A tryptophan, its broad ring set on a helix close to a histidine and a proline, is the landmark of the site we'll be looking at. It belongs to our target, the damage-inducible protein DinB from Bacillales, and the binder was a helical miniprotein of 73 residues. Every structure and outcome here was computed, not measured.

Here is the target: MKHEALRLYEYHVWANEKVFKRLQEVPEGVSEQEVPSVFPTITQTLAHILKTDYVWLLAMKGDSYEEVGPKVGVLLQELKGKNVHELRKLFAESAQQFRDFFGQISMEDTAPYTHPALGTVHARYADIVQHVANHGTYHRGNISAMLRQMGHAGASSDYIFYLFETSAVEQ

And here is the starting binder: SDAELLRVAEEKLRMLGQDTPRNRILLRRGLARVRARKGSATIRSVYVAIFWFLILDVDEFEASIDELDRVQQ

Computed backbone of the complex, before any changes:
């Protein structure tokens, strides 16, 4: 029986792909157009999702806080100047790293996570995966709003459509 | 020392390509909050603060610091 967090992570991957497919349908310059939002461009918003996913992957894998910064710095250098097509490939590579990690753990097992002012919580890997998907949804919503401001419809990435695409449909 | 911790923190921002006047102020405020709640800050505090700085966007990071300031009052 598939753990619910695995399904939620696969939704996150599916939803990111819906955004990339929508961006192929809009004029080429849209992803780099600056609009007032959390990040100035859609490309920068996508880069933030990817970077934040990677930070949580490292944290789940048990990397020390001293190790995370340098590894993320390498990714941030790689992200400079990437277009939507190149970002889509990096998202696919990230998904494979997450799936490889999921093969090594139980979603119900816990690990510690420390906030510098608030202390340490113990959370299941499933809880962190839920955060990754929720954080992605937050920023995909920002991208939909940015697209609308530019005169374009957003991607069809609501969870219910994921279910229709991946479940048995009765006639 | 606090001055040494701030120099390390600023070095980490530079290595990440994130060294802006705003980000320096936010990280300094974050470390000051750690000191207020824990009595001191250490080199580990810097690494943990950088971790949280990396996972939040700048506005969310600033809001979290502002919320902590209100709770302290």
């Amino acid at each position: 029986m598939k753990h619910e967090a695995l399904r939620l992570y696969e939704y996150h991957v599916w939803a990111n792909e819906k955004v990339f497919k929508r961006l192929q349908e809009v004029p080429e310059g849209v992803s780099e157009q600056e609009v007032p939002s959390v990040f100035p461009t859609i490309t920068q918003t996508l880069a933030h999702i990817l970077k934040t996913d990677y930070v949580w992957l490292l944290a789940m894998k048990g990397d020390s806080y001293e190790e995370v910064g340098p590894k993320v710095g390498v990714l941030l250098q790689e992200l400079k100047g990437k277009n939507v097509h190149e970002l889509r490939k990096l998202f696919a590579e990230s998904a494979q790293q997450f799936r490889d990690f999921f093969g090594q753990i139980s979603m119900e097992d816990t690990a510690p996570y420390t906030h510098p002012a608030l202390g340490t919580v113990h959370a299941r890997y499933a809880d962190i995966v839920q955060h990754v998907a929720n954080h992605g949804t937050y920023h995909r919503g920002n991208i939909s709003a940015m697209l609308r401001q530019m005169g374009h419809a957003g991607a069809s990435s609501d969870y219910i459509f994921y279910l229709f695409e991946t479940s048995a449909v009765e006639q | 020392s606090d001055a040494e911790l701030l120099r390390v923190a600023e070095e980490k921002l530079r290595m990440l390509g994130q060294d802006t006047p705003r980000n320096r102020i936010l990280l300094r405020r974050g470390l000051a909050r750690v000191r207020a709640r824990k009595g001191s800050a250490t080199i580990r505090s810097v690494y943990v603060a950088i971790f949280w700085f990396l996972i939040l966007d700048v506005d969310e990071f600033e809001a979290s610091i502002d919320e902590l300031d209100r709770v302290q009052q």

Each round altered the best design so far, which I'll call the baseline.

We began with L54E, in the binder's third helix, and it was likely a setback. A greasy side chain became charged, but neither version could be placed reliably on the target, so contacts offered no explanation.

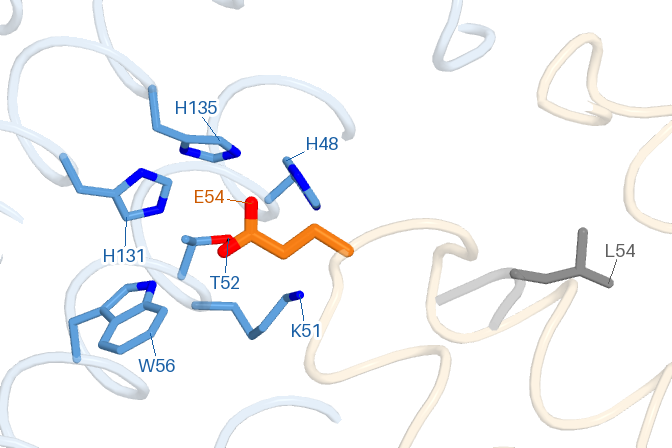
L54E near target Lys51 and Trp56, old binder laid onto the new pose, with the old side chain gray, the new one orange and target residues blue. In every panel, a dashed line is a polar contact in that particular model; only those that persist from model to model count as bonds in the text.

Next came D57G, in the loop after that helix. Predicted affinity worsened. Glycine removes a charge and frees the backbone, though without a dependable pose I can't say which mattered.

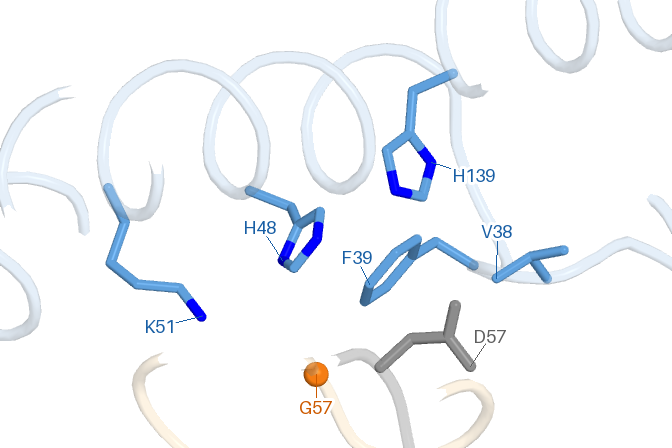
D57G beside target Val38, Phe39 and His139.

Our calculations indicated that F51D with D57A disfavored complex formation. The third helix traded a ring for an acid while the loop lost one, and the binder's placement remained uncertain.

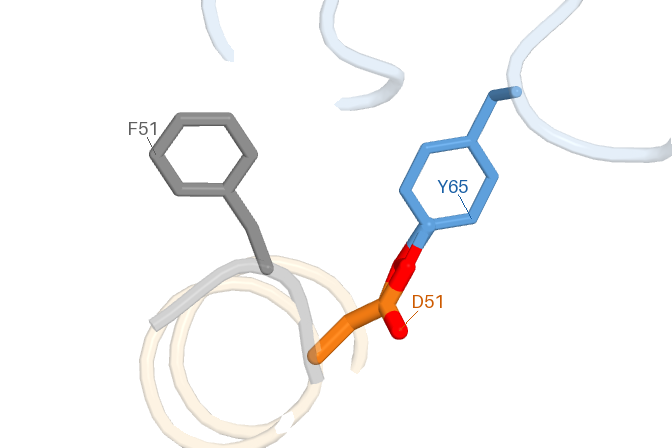
F51D near target Tyr65, with the old binder laid onto the new pose.

The W52H variant was predicted to bind less avidly than the baseline. Histidine gave the third helix a smaller, more polar ring, again with no trustworthy contacts to interpret.

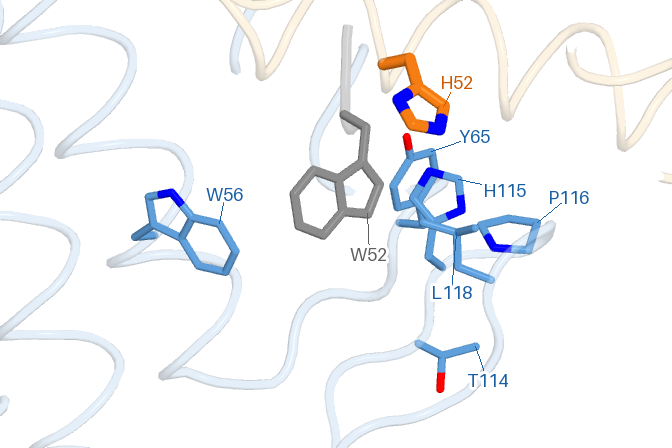
W52H among target Trp56, Thr114, His115 and Pro116.

Built into the baseline, L54N loosened predicted binding. The pose was still unresolved, but a neutral polar residue had now fared poorly where an acid had, suggesting that leucine's hydrophobicity mattered.

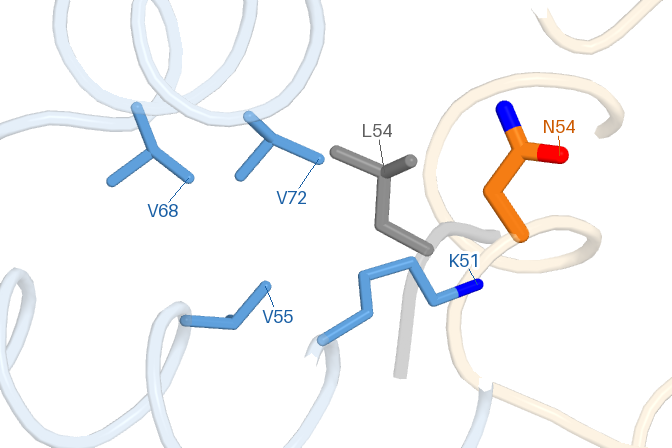
L54N beside target Lys51, Val55 and Val72.

K38F, in the second helix, was likely a step backward. A flexible, charged side chain became aromatic, and the modelled complex was too uncertain to show why that hurt.

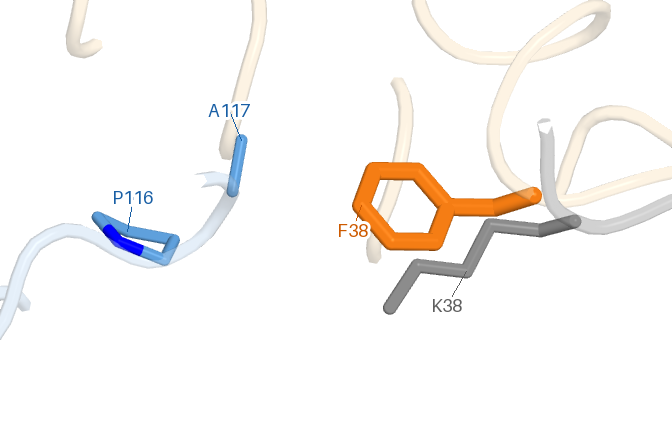
K38F near target Pro116 and Ala117, with the old binder overlaid on the new pose.

Then came F51Y, and computed affinity fell. The change added only a hydroxyl to the ring, and neither version had a settled position on the target.

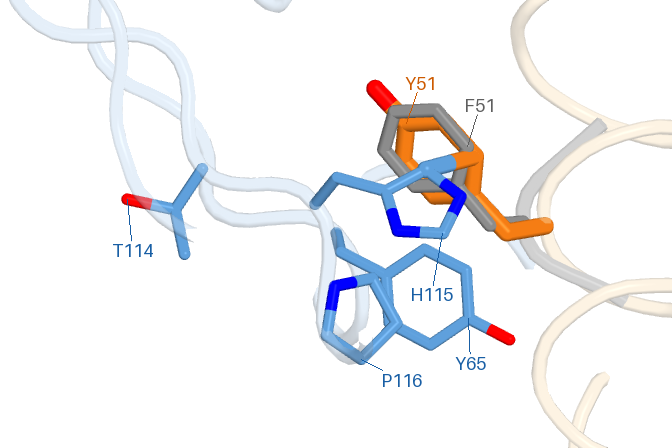
F51Y near target Tyr65 and Pro116, with the old binder overlaid on the new pose.

By our calculations, S1G with Y47F disfavored the complex. The binder's first residue lost its side chain and the third helix lost a hydroxyl. I can't separate those effects, and there was no reliable pose to consult. The starting design remained the baseline.

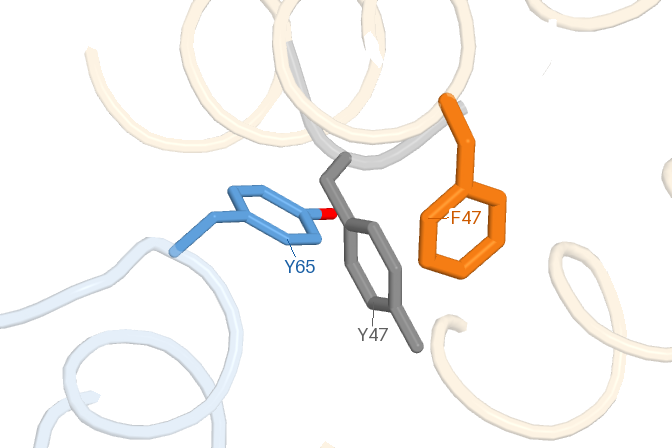
Y47F beside target Tyr65, with the old binder laid onto the new pose.

The variant carrying R33V and V48Q was predicted to bind far more avidly, and it became the baseline. Now the binder took up a well-defined position. Its Gln48, in the third helix, lay against target Tyr65, Thr114 and Pro116, while Val33, in the second, only grazed target Ala117. Glutamine's reach and polar tip may suit that partly polar patch, but shedding a bulky arginine could also have helped, so the credit belongs to the pair.

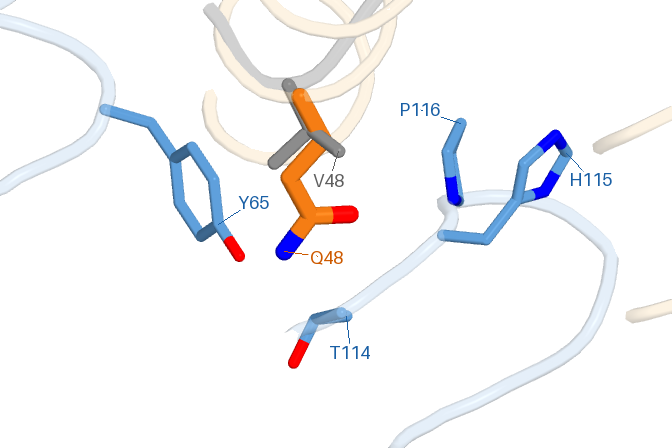
V48Q among target Tyr65, Thr114 and Pro116.

Introduced together, V34M and Y47R greatly loosened predicted binding. In the baseline, binder Val34 in the second helix had rested on target Pro116 and Ala117, and binder Tyr47 on target Tyr65 and Glu66. Afterward the pose became uncertain again. Methionine may have crowded the target's loop, or arginine may have been a poor substitute for a flat ring.

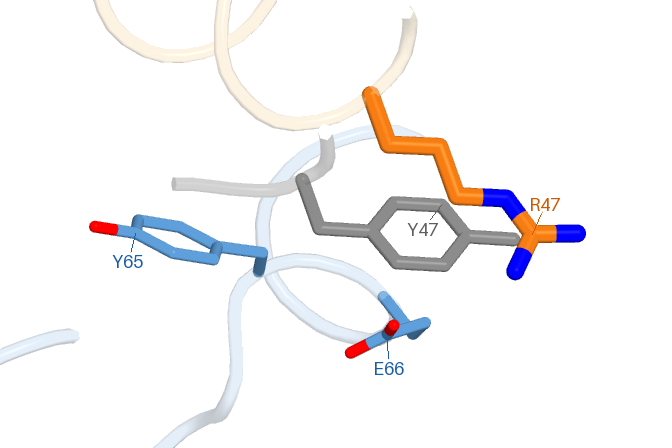
Y47R beside target Tyr65 and Glu66.

L56S was likely an improvement, and it was carried forward. In the loop after the third helix, leucine had only brushed target His48, and serine lightly touched both His48 and Lys51. Such faint contacts explain little, though a small polar residue plausibly suits those polar neighbors better than a greasy one with little to do.

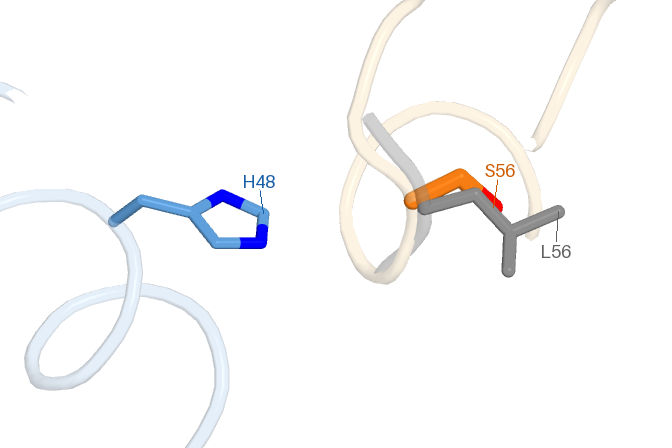
L56S near target His48.

The next round paired Q48I with S56Q. Predicted affinity dropped sharply. Binder Ile48 kept glutamine's partners and added target His115, while Gln56 lost the light touch on target Lys51. Elsewhere, binder Leu16, Arg37 and Trp52 gained packing against target Val72, Ala117 and Pro116, respectively, but Arg37 lost its hydrogen bond to the Ala117 backbone. Notice that more contact did not mean a better design. The lost bond may have mattered, and either change could have been responsible.

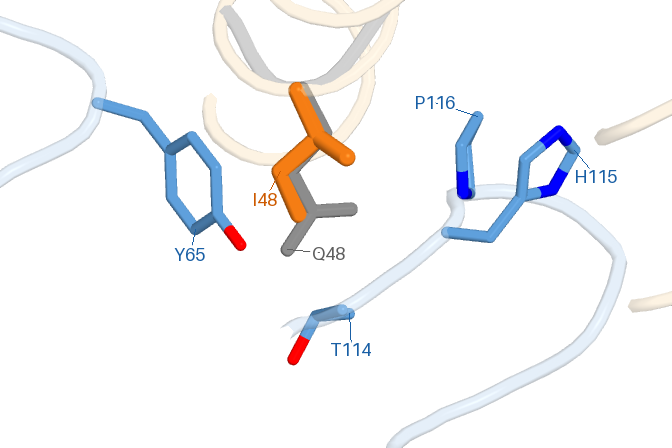
Q48I among target Tyr65, Thr114, His115 and Pro116.

Our calculations indicated that L54Q strongly disfavored complex formation. Like leucine, glutamine met target Val72 and made a backbone hydrogen bond to target Lys51, but binder Gln48 slipped away from target Thr114. With glutamate and asparagine also ranking lower here, I'd infer that the target's valine prefers a hydrophobic partner.

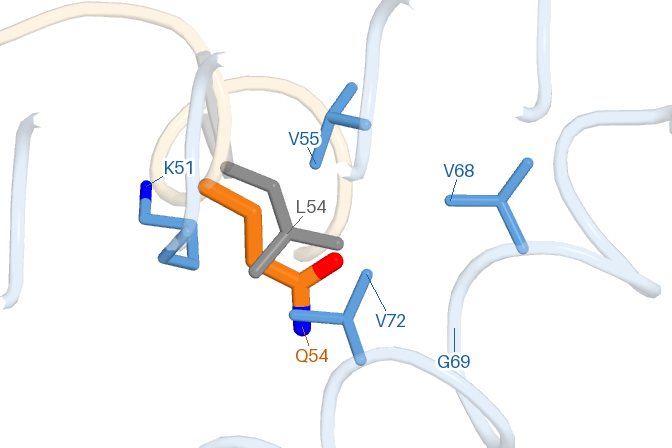
L54Q beside target Lys51 and Val72.

The G30M variant was expected to bind more avidly than the baseline, and it took over that role. Glycine, in the second helix, had made no lasting contact with the target. Methionine reached target His115 and Pro116, and binder Trp52 also settled against Pro116. A flexible, nonpolar side chain probably filled space that glycine had left empty, and it may have steadied the helix too.

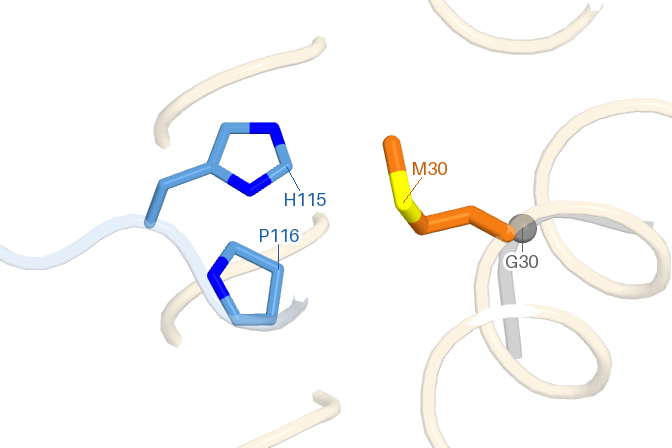
G30M beside target His115 and Pro116.

Placed in that new baseline, D57M weakened modelled binding. Aspartate had sat against target Val38, Phe39 and His139, and methionine kept those and added Tyr138. The contacts alone don't explain the loss, though a short acidic group may be better company for the histidine.

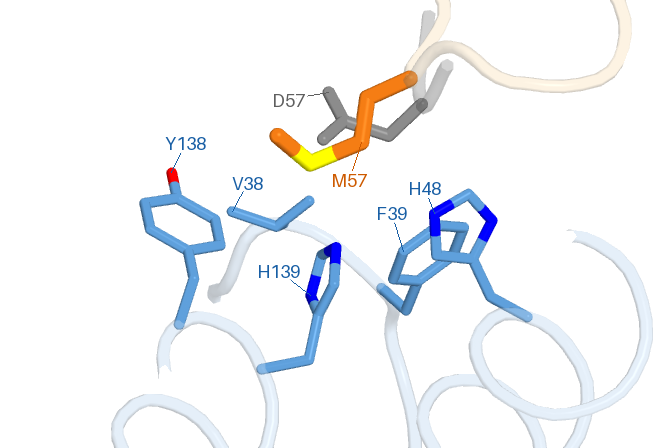
D57M among target Val38, Phe39, Tyr138 and His139.

I55Y was likely a major setback. Isoleucine, in the third helix, had nestled against target Val55 and Trp56, our landmark tryptophan. Tyrosine kept Trp56, reached target His131 and gained a backbone hydrogen bond to target Thr52, but gave up Val55. That spot seems to suit a compact, branched hydrocarbon better than a long ring with a polar tip.

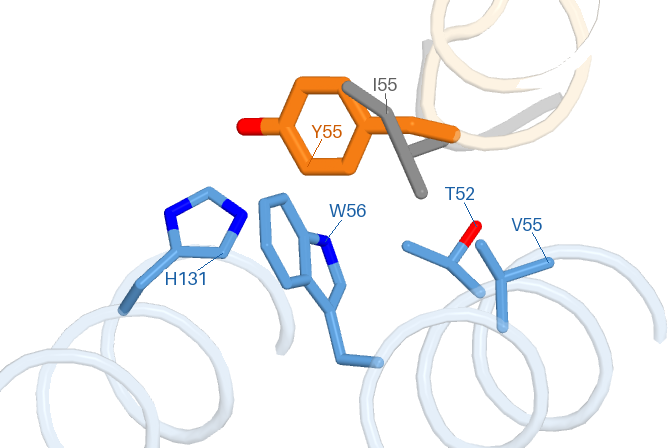
I55Y among target Thr52, Val55, Trp56 and His131.

Then F51Y returned, this time with D57E. Computed affinity worsened greatly. Binder Phe51 had lain against target Val55, Trp56, Ala59 and Tyr65, and tyrosine exchanged Trp56 for Val68. Binder Glu57, meanwhile, lost target His139. A hydroxyl may fit that hydrophobic patch badly, and the longer acid may have been misplaced, but this round couldn't apportion the blame.

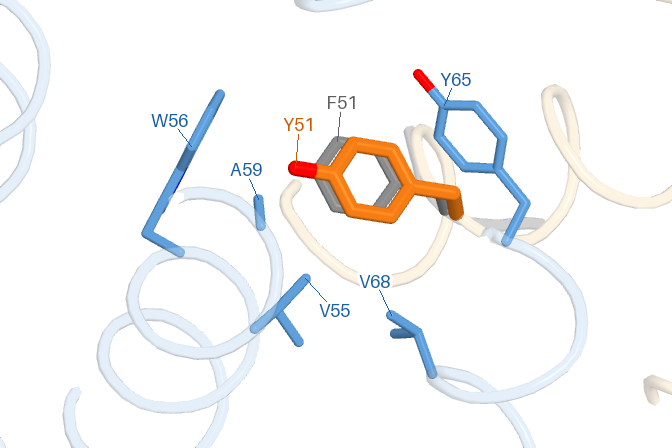
F51Y among target Val55, Trp56, Ala59, Tyr65 and Val68.

In our calculations, F51P heavily disfavored the complex. The ring that had met target Val55, Trp56, Ala59 and Tyr65 was gone, and the binder could no longer be positioned with confidence. Proline probably distorted the third helix as well.

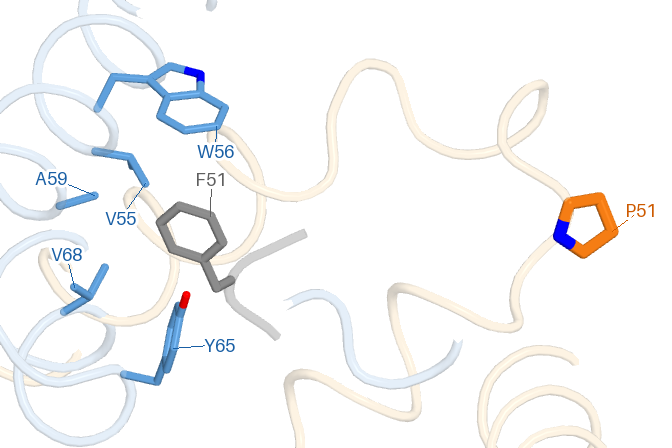
F51P near target Val55, Trp56 and Tyr65, with the variant laid onto the earlier design's pose.

So the best design overall carried G30M, R33V, V48Q and L56S. It ranked far above the start, and its interface was predicted with confidence.

Here is its sequence: SDAELLRVAEEKLRMLGQDTPRNRILLRRMLAVVRARKGSATIRSVYQAIFWFLISDVDEFEASIDELDRVQQ

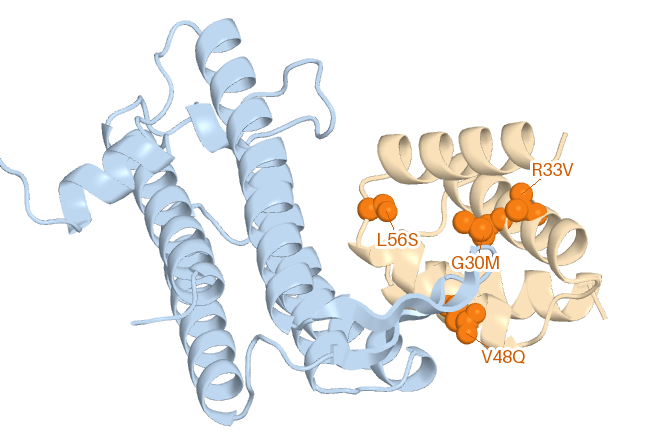
The whole final complex, with the target pale blue, the binder pale orange and side chains that differ from the start as orange spheres.

What, then, does this target want? The predictions favored a hydrophobic face on the binder's third helix: Phe51 and Ile55 against target Val55 and Trp56, and Leu54 against target Val72. Beside them, binder Trp52 bridged target Trp56 and the stretch from Thr114 to Pro116, hydrogen-bonding to the Thr114 backbone. Binder Tyr47 and Gln48 covered target Tyr65, although changes at those positions were only ever tested in pairs.

On the second helix, the predictions favored a flexible, nonpolar Met30 against target His115 and Pro116, with binder Val34, Arg37 and Lys38 gathered at target Ala117. In the loop after the third helix, they favored short polar side chains, Ser56 and Asp57. They argued against polar residues at binder position 54, a smaller ring at 52, tyrosine at 55, longer side chains or glycine at 57, and a hydroxyl, a charge or a proline at 51. Extra contacts alone were no guarantee of better predicted binding.